The starting design is a nanobody modelled with all three of its CDR loops against a largely helical surface of a phage integrase from Enterobacterales.

Target: MKLSHADMRWNELMDEYFFCRSVRVATEWSYLKVLNGFRKFVGETLLPEDIRQQHVREWKREVLKKQNRSTHTWNNKVRHMRAIFNFACSSTLLNLSENPFDGMSDRKRNVRKH

Starting nanobody: QVQLVESGGGLVQAGGSLRLSCAASGATSGLYLMTWFRQAPGKEREFVAAVFWSSGRATYLPSVKGRFTISRDNAKNTVYLQMSSLKPEDTAVYYCGGLDLDLDDEDDGPDYWGQGTQVTVSS

The two are predicted to dock like this:
């Protein structure tokens, strides 16, 4: 019967995002997987409202360097997480002034020379 | 690996009731969200209901809301769909689906599917 405060807050974010947006087989389910992957990476004691850009940069290194995933995979994870944290900020579910996933996409495959 | 087995389908008159069961077995510790989908002949598979494994919170396709109830029994690793006030348009193969949060992939939709159970509602 005991959930940690952090566990309760992450579960609340997952549940509220799912229920406050339309459920669709193709999109909403992968969002839960991506969110849970980040939750596991940052550890069970960190609250979702404590997430800052440094945590996201550390996760980027984990995904791209340690897990050797593609830039496409990383950009997709960021897209999912930005949507979830935009929801959390706009609904005031989390006490965050800024979305920590803003500007975190990897643009290497985009041509910067033009 | 997780196996999902549906049961409880059958032929029923309009206005009648059925209860579908979906028993989960195998490495079930990562199951987070359990669902029912349905597919009528010539149509795409359609979401019907989902239940969160831990909280029991549920959501429904609008056309079945108030008529169908999804629930779970964590001790038996089983999800139920209680269907009442059945209509001919509810006729379909009903599939159980499961989302496993321990799988680190980018696939959309359930990670596991059952083989389906036929529900036929006659007028």
């Amino acid at each position: 019967m005991k959930l940690s405060h952090a566990d309760m807050r992450w579960n609340e974010l997952m549940d509220e995002y799912f229920f406050c947006r339309s459920v669709r087989v193709a999109t909403e389910w992968s969002y839960l997987k991506v969110l849970n992957g980040f939750r596991k990476f940052v550890g069970e004691t960190l609250l979702p409202e404590d997430i800052r850009q440094q945590h996201v940069r550390e996760w980027k290194r984990e995904v791209l360097k340690k897990q050797n995933r593609s830039t496409h995979t990383w950009n997709n994870k960021v897209r999912h997480m930005r949507a979830i944290f935009n929801f959390a900020c706009s609904s005031t579910l989390l006490n965050l002034s800024e979305n920590p996933f803003d500007g975190m996409s990897d643009r290497k495959r985009n041509v910067r020379k033009h | 690996q997780v196996q999902l087995v549906e049961s409880g389908g059958g032929l029923v008159q309009a206005g009648g009731s059925l209860r579908l069961s979906c028993a989960a077995s195998g490495a079930t510790s990562g199951l987070y969200l359990m669902t029912w989908f349905r597919q009528a002949p010539g149509k795409e598979r359609e979401f019907v209901a989902a239940v969160f494994w831990s909280s029991g919170r549920a959501t429904y396709l609008p056309s079945v809301k108030g008529r169908f109830t999804i629930s779970r029994d964590n001790a038996k690793n089983t999800v139920y769909l209680q269907m009442s006030s059945l209509k001919p348009e509810d006729t379909a193969v009903y599939y159980c689906g499961g989302l496993d949060l321990d799988l680190d992939d980018e696939d959309d939709g359930p990670d596991y599917w059952g083989q389906g159970t036929q529900v036929t509602v006659s007028s």

Numbering runs sequentially along each chain. CDR1 and CDR2 cover the target's Phe18, Phe19 and Trp29, while the acidic CDR3 pairs with its Lys33, Lys40, Arg69 and Lys77. All structures and binding effects here are model predictions, and experiments might show otherwise. Each round alters the parent sequence, the best nanobody so far.

What follows from Phe52Tyr in CDR2 with Leu99Asp and Asp108Gly in CDR3? The calculation strongly disfavors them and finds no reliable pose. Leu99 lies against the target's Trp29, Leu32 and Lys33, where burying a carboxylate could be costly, though the other substitutions may also contribute.

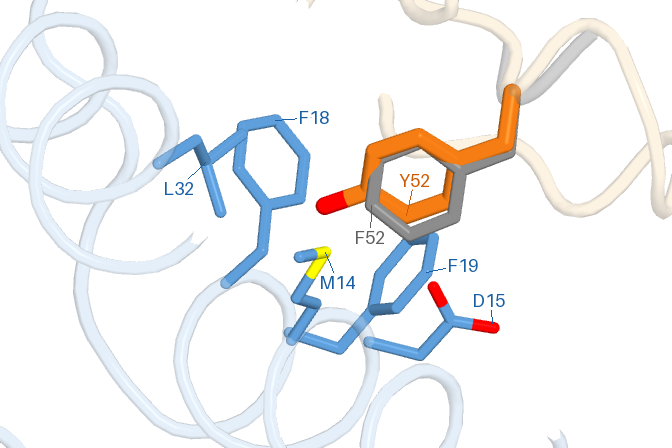
Phe52Tyr is overlaid on the parent's pose near target Phe18 and Phe19, with the old side chain gray, the new one orange and target residues blue. The close-ups each come from a single predicted structure, whose polar contacts are dashed; the description keeps to bonds found in a majority of the models.

How do Leu99Phe, Leu103Val and Asp107Ala fare in CDR3? This variant is expected to be a stronger binder and becomes the parent sequence. Phe99 keeps contact with target Trp29 and Lys33, plausibly a good setting for an aromatic ring. Ala107 gains a backbone hydrogen bond to Lys33, while Val103 has no consistent contact. Credit cannot be divided among the three.

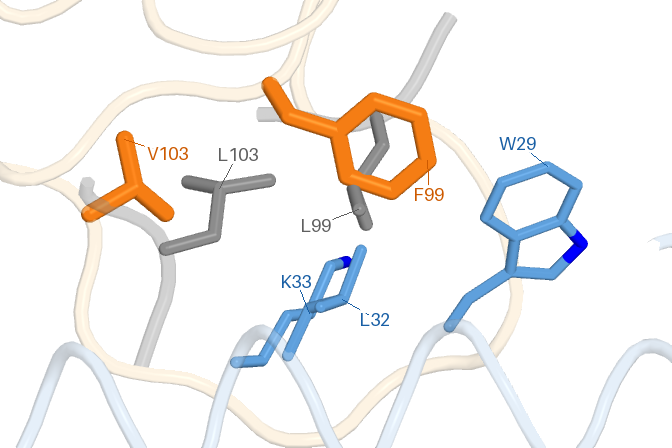
Leu99Phe and Leu103Val are shown with target Trp29, Leu32 and Lys33.

What about Ser54Asn in CDR2 and Gly109Asn in CDR3? The pair is heavily disfavored by the calculation, with no dependable pose. Ser54 only grazes the target, but the backbone of Gly109 hydrogen-bonds to target Lys33, and a side chain might disturb that arrangement.

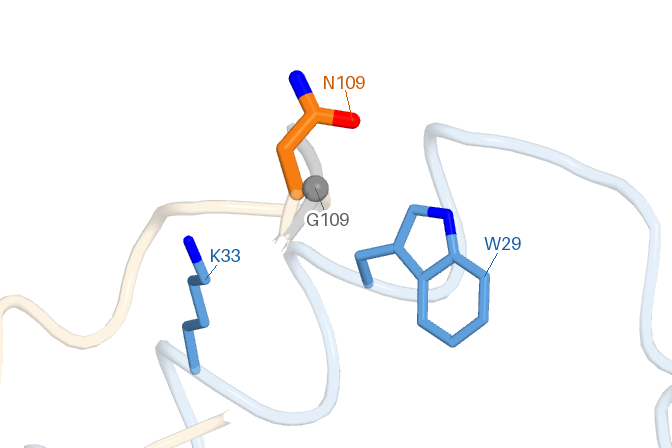
Gly109Asn is overlaid on the parent's pose beside target Trp29 and Lys33.

What do Tyr32Phe in CDR1 and Ser54Asp do? The result is expected to be a weaker binder. Without the hydroxyl, residue 32 loses its hydrogen bond to target Asn36, and also its packing on target Leu32. Asp54 is as peripheral as serine, so the cost may lie at position 32.

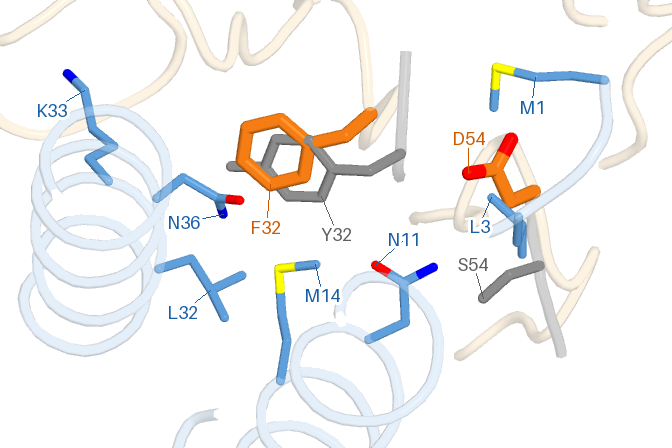
Tyr32Phe and Ser54Asp appear with target Leu3, Asn11, Met14, Leu32 and Asn36.

And Tyr32Ile with Asp100Ser in CDR3? The calculation strongly favors this variant, the new parent sequence. The pose shifts: Ile32 rests on target Leu3 and Asn11 instead of Met14, Leu32 and Asn36. The nanobody's Phe47 reaches Val25, its Trp53 reaches Met1, and its Ser54 hydrogen-bonds to Asn11. Ser100 merely brushes target Asn36. A smaller residue 32 may allow this reseating, though the lost charge could matter too.

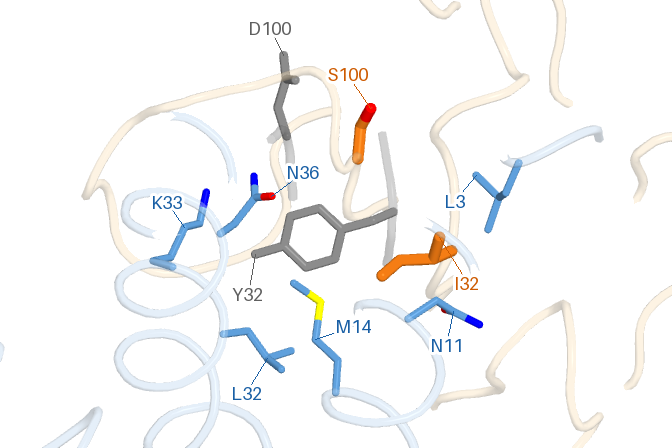
Tyr32Ile and Asp100Ser are shown with target Leu3, Asn11, Met14 and Asn36.

What happens when Ile32Leu and Leu33Ile swap isomers in CDR1? A much weaker binder is expected. Ile33 retains target Phe18 and Trp29, but the nanobody's Leu32 moves from Leu3 and Asn11 to Met14. Contacts from Trp53 to Met1 and Ser54 to Asn11 disappear, despite new CDR3 bonds to target Lys40. Side-chain branching seems to matter here.

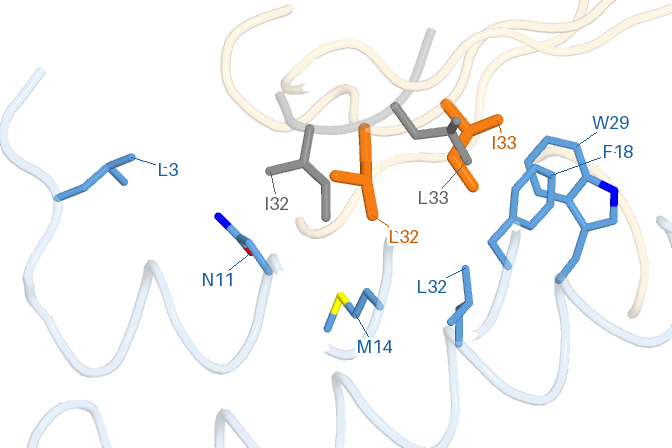
Ile32Leu and Leu33Ile appear among target Leu3, Asn11, Met14, Phe18 and Trp29.

How does the nanobody respond to Ile32Ala, Ser54Asn and, in CDR3, Asp102Asn? These are strongly disfavored by the calculation, and no trustworthy pose emerges. Alanine may be too short to replace isoleucine against target Leu3 and Asn11, and Asn54 may disrupt serine's hydrogen bond to Asn11.

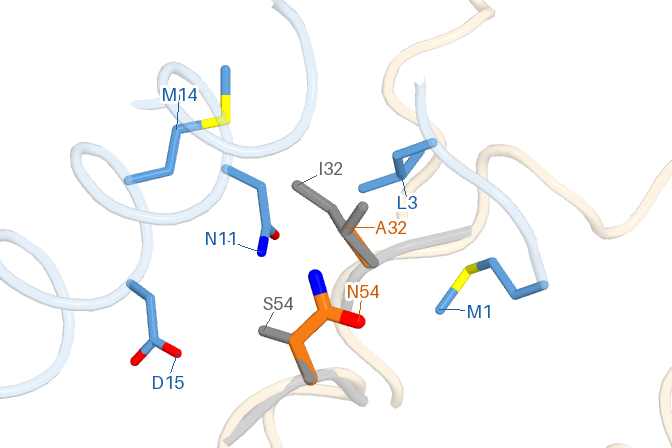
Ile32Ala and Ser54Asn are overlaid on the parent's pose near target Leu3 and Asn11.

What comes of Leu33Trp, Arg57Val and Gly109Phe, one in each loop? The variant is expected to be a far weaker binder, and its placement is uncertain. Valine cannot keep Arg57's salt bridges to target Asp15 and Glu16. The new rings might also crowd the target, at Phe18 and Trp29 for tryptophan and Lys33 for phenylalanine.

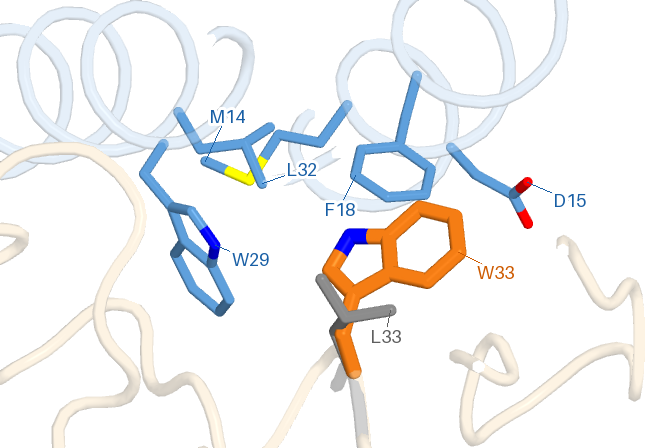
Leu33Trp is overlaid on the parent's pose beside target Phe18, Trp29 and Leu32.

Where do Gly30Asn in CDR1 and Phe99Tyr and Asp105Asn in CDR3 lead? The calculation disfavors them by a wide margin. Tyr99 hydrogen-bonds to the backbone of target Lys33 but gives up the packing on Leu32 and Asn36 that phenylalanine makes in the parent. Asn105 turns a salt bridge to Lys33 into a hydrogen bond, and residue 30 still lacks a steady partner. The nanobody's Ile32 and Ser54 also lose target Asn11, suggesting a wider disturbance.

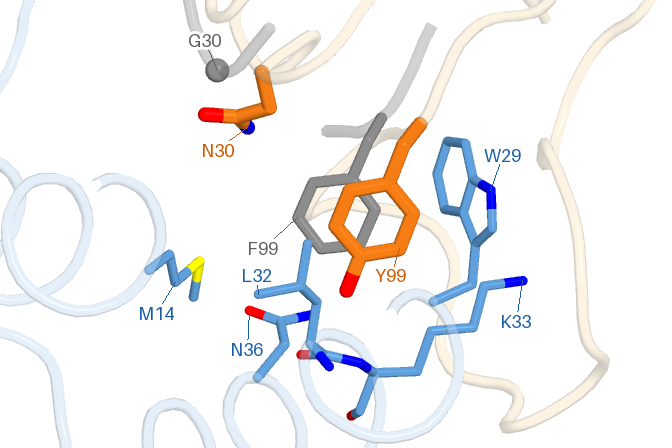
Phe99Tyr and Gly30Asn are shown with target Trp29, Leu32, Lys33 and Asn36.

What is the effect of Ser29Val in CDR1 with Asp108Leu and Asp111Ser in CDR3? Together they are expected to give a much weaker binder, without a credible pose. Ser29 and Asp108 have little contact in the parent, so losing Asp111's salt bridge to target Lys33 is the likeliest explanation.

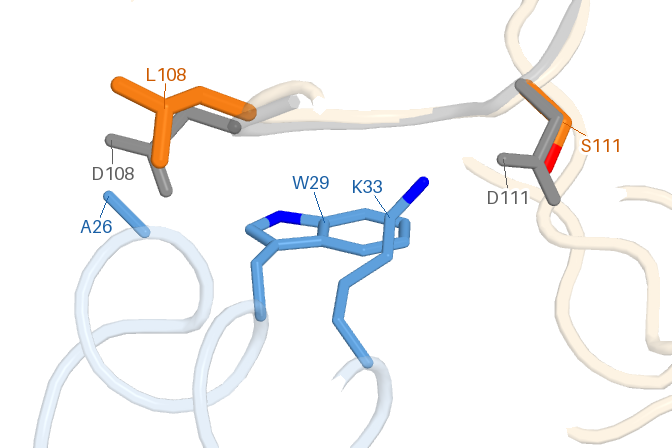
Asp108Leu and Asp111Ser are overlaid on the parent's pose near target Ala26, Trp29 and Lys33.

How about Phe52Trp, Asp105Leu and Gly109Asp? This set is strongly disfavored by the calculation, which cannot place it reliably. Tryptophan may fit poorly where Phe52 meets target Met14, Asp15 and Phe18. The other substitutions alter two residues that bond to target Lys33, leaving the cause unresolved.

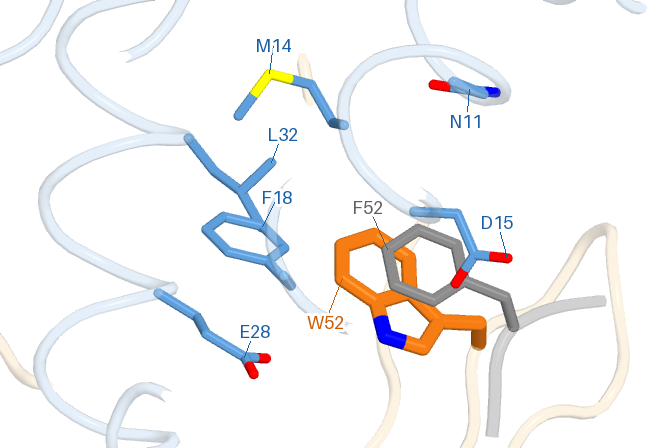
Phe52Trp is shown with target Met14, Asp15 and Phe18.

What do Val103Ile and Asp104Ser bring to CDR3? A weaker binder is expected. Residue 103 keeps its backbone hydrogen bond to target Asn36, and residue 104 still lies against Lys40. The contacts do not explain the decline, though removing negative charge beside a lysine might contribute.

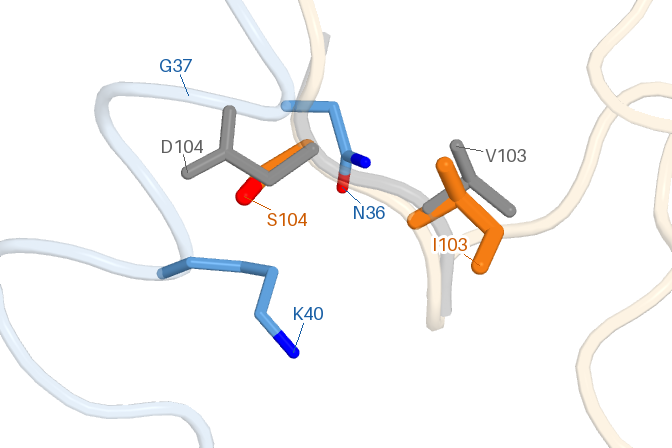
Val103Ile and Asp104Ser appear beside target Asn36, Gly37 and Lys40.

How do Phe52His, Asp102Asn and Asp105Ser compare with the parent? The calculation heavily disfavors them and yields no convincing pose. Histidine is more polar than phenylalanine and may suit target Met14 and Phe18 less well. Two negative charges near target Lys40 and Lys33 vanish at the same time.

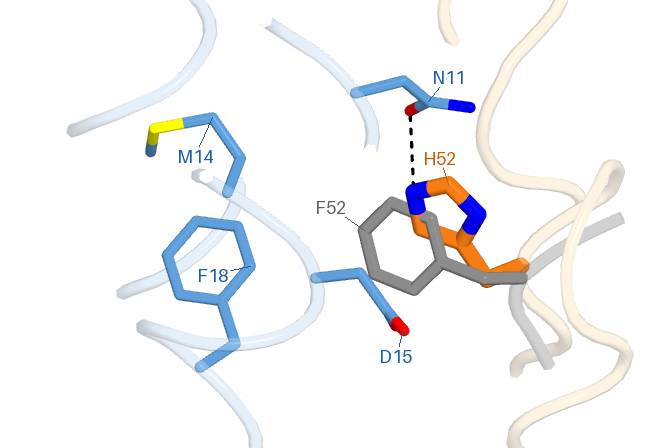
Phe52His is shown with target Asn11, Met14, Asp15 and Phe18.

What results from Asp105Tyr and Pro110Ile in CDR3? This variant is expected to be a far weaker binder. Tyr105 packs against target Gly37 in place of the Lys33 salt bridge, while Ile110 keeps proline's contact with Trp29. The pose shifts, and the nanobody loses contacts with target Asn11 and Val25. Added bulk or the loss of proline's rigidity could be responsible.

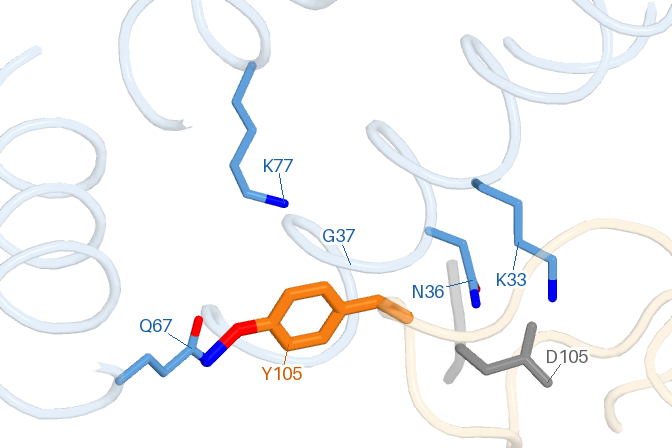
Asp105Tyr is shown with target Lys33, Asn36 and Gly37.

What about Ser54Arg with Asp105Ser? The pair is favored by the calculation and is carried forward as the parent sequence. Arg54 trades serine's hydrogen bond to target Asn11 for packing on Met8, presumably using its long aliphatic stem. Ser105 only skims target Lys33. That salt bridge is therefore dispensable in this combination, and its loss alone is unlikely to explain the earlier declines.

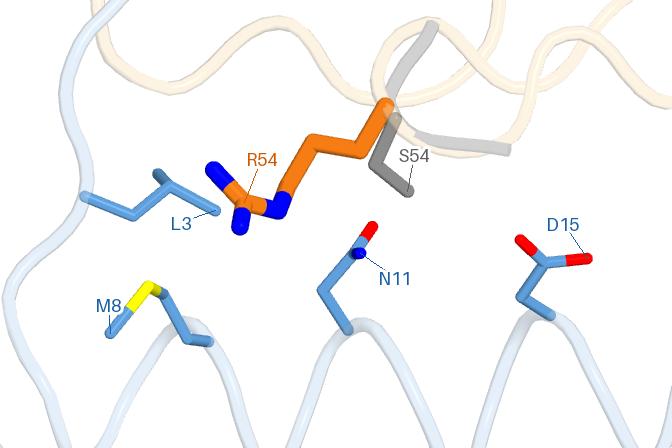
Ser54Arg appears with target Leu3, Met8, Asn11 and Asp15.

How do Thr59Val in CDR2 and Asp111Gly turn out? A much weaker binder is expected. Val59 keeps target Phe19 but exchanges Val25 for Phe18, and the nanobody's Phe52 loses Phe19. Gly111 forfeits the salt bridge to Lys33. Both variants lacking Asp111 fare badly, suggesting that this charge matters, although neither isolates it.

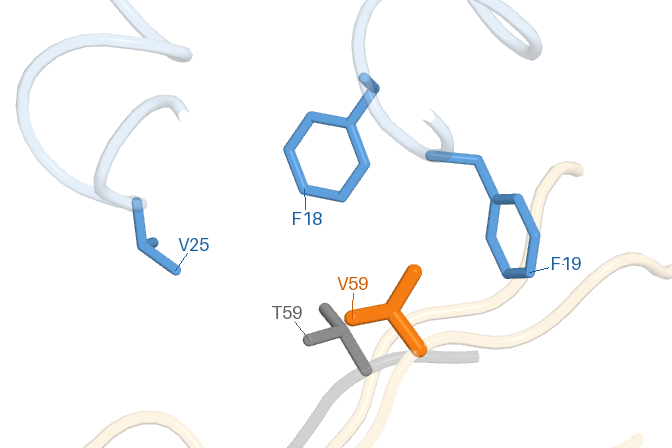
Thr59Val is shown with target Phe18, Phe19 and Val25.

The best design overall comes from the Ser54Arg and Asp105Ser round and is expected to be a much stronger binder than the start, with a confidently modelled interface. It also carries Tyr32Ile, Leu99Phe, Asp100Ser, Leu103Val and Asp107Ala.

Final nanobody: QVQLVESGGGLVQAGGSLRLSCAASGATSGLILMTWFRQAPGKEREFVAAVFWRSGRATYLPSVKGRFTISRDNAKNTVYLQMSSLKPEDTAVYYCGGFSLDVDSEADGPDYWGQGTQVTVSS

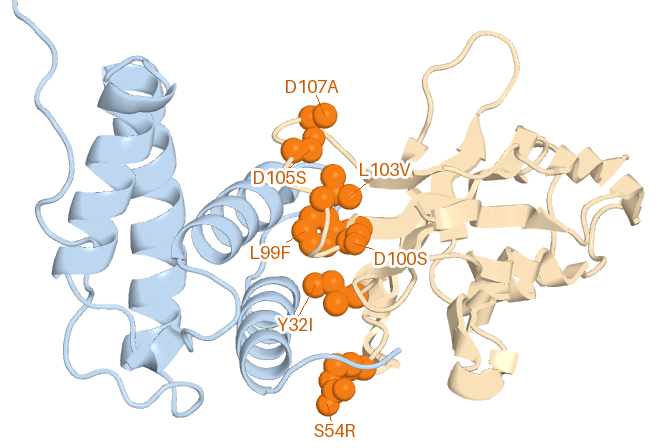
The final complex shows the target in pale blue and the nanobody in pale orange, with side chains that differ from the start as orange spheres.

Against this target, the predictions favor a closely fitted hydrophobic center. The nanobody's Leu33, Phe52, Phe99 and Pro110 cover the target's Met14, Phe18, Phe19, Trp29 and Leu32. Toward the target's N-terminus, the favored design sets Ile32 against Asn11 and a long Arg54 against Met8, while Leu101 reaches Leu3 and Asp7.

Around that center, the predictions favor complementary charges: Arg57 facing target Asp15 and Glu16, Asp111 facing Lys33, and Glu106 facing Arg69 and Lys77. CDR3 also hydrogen-bonds through its backbone to target Lys33, Asn36, Arg39 and Lys40. Its acids are not all needed, since small neutral residues serve at 100, 105 and 107.

The calculation disfavors variants that replace Phe52 or Asp111, give Gly109 a side chain, put a polar group at 99, or exchange Ile32 for leucine or alanine. Because every substitution comes with others, these cautions remain inferences about each position.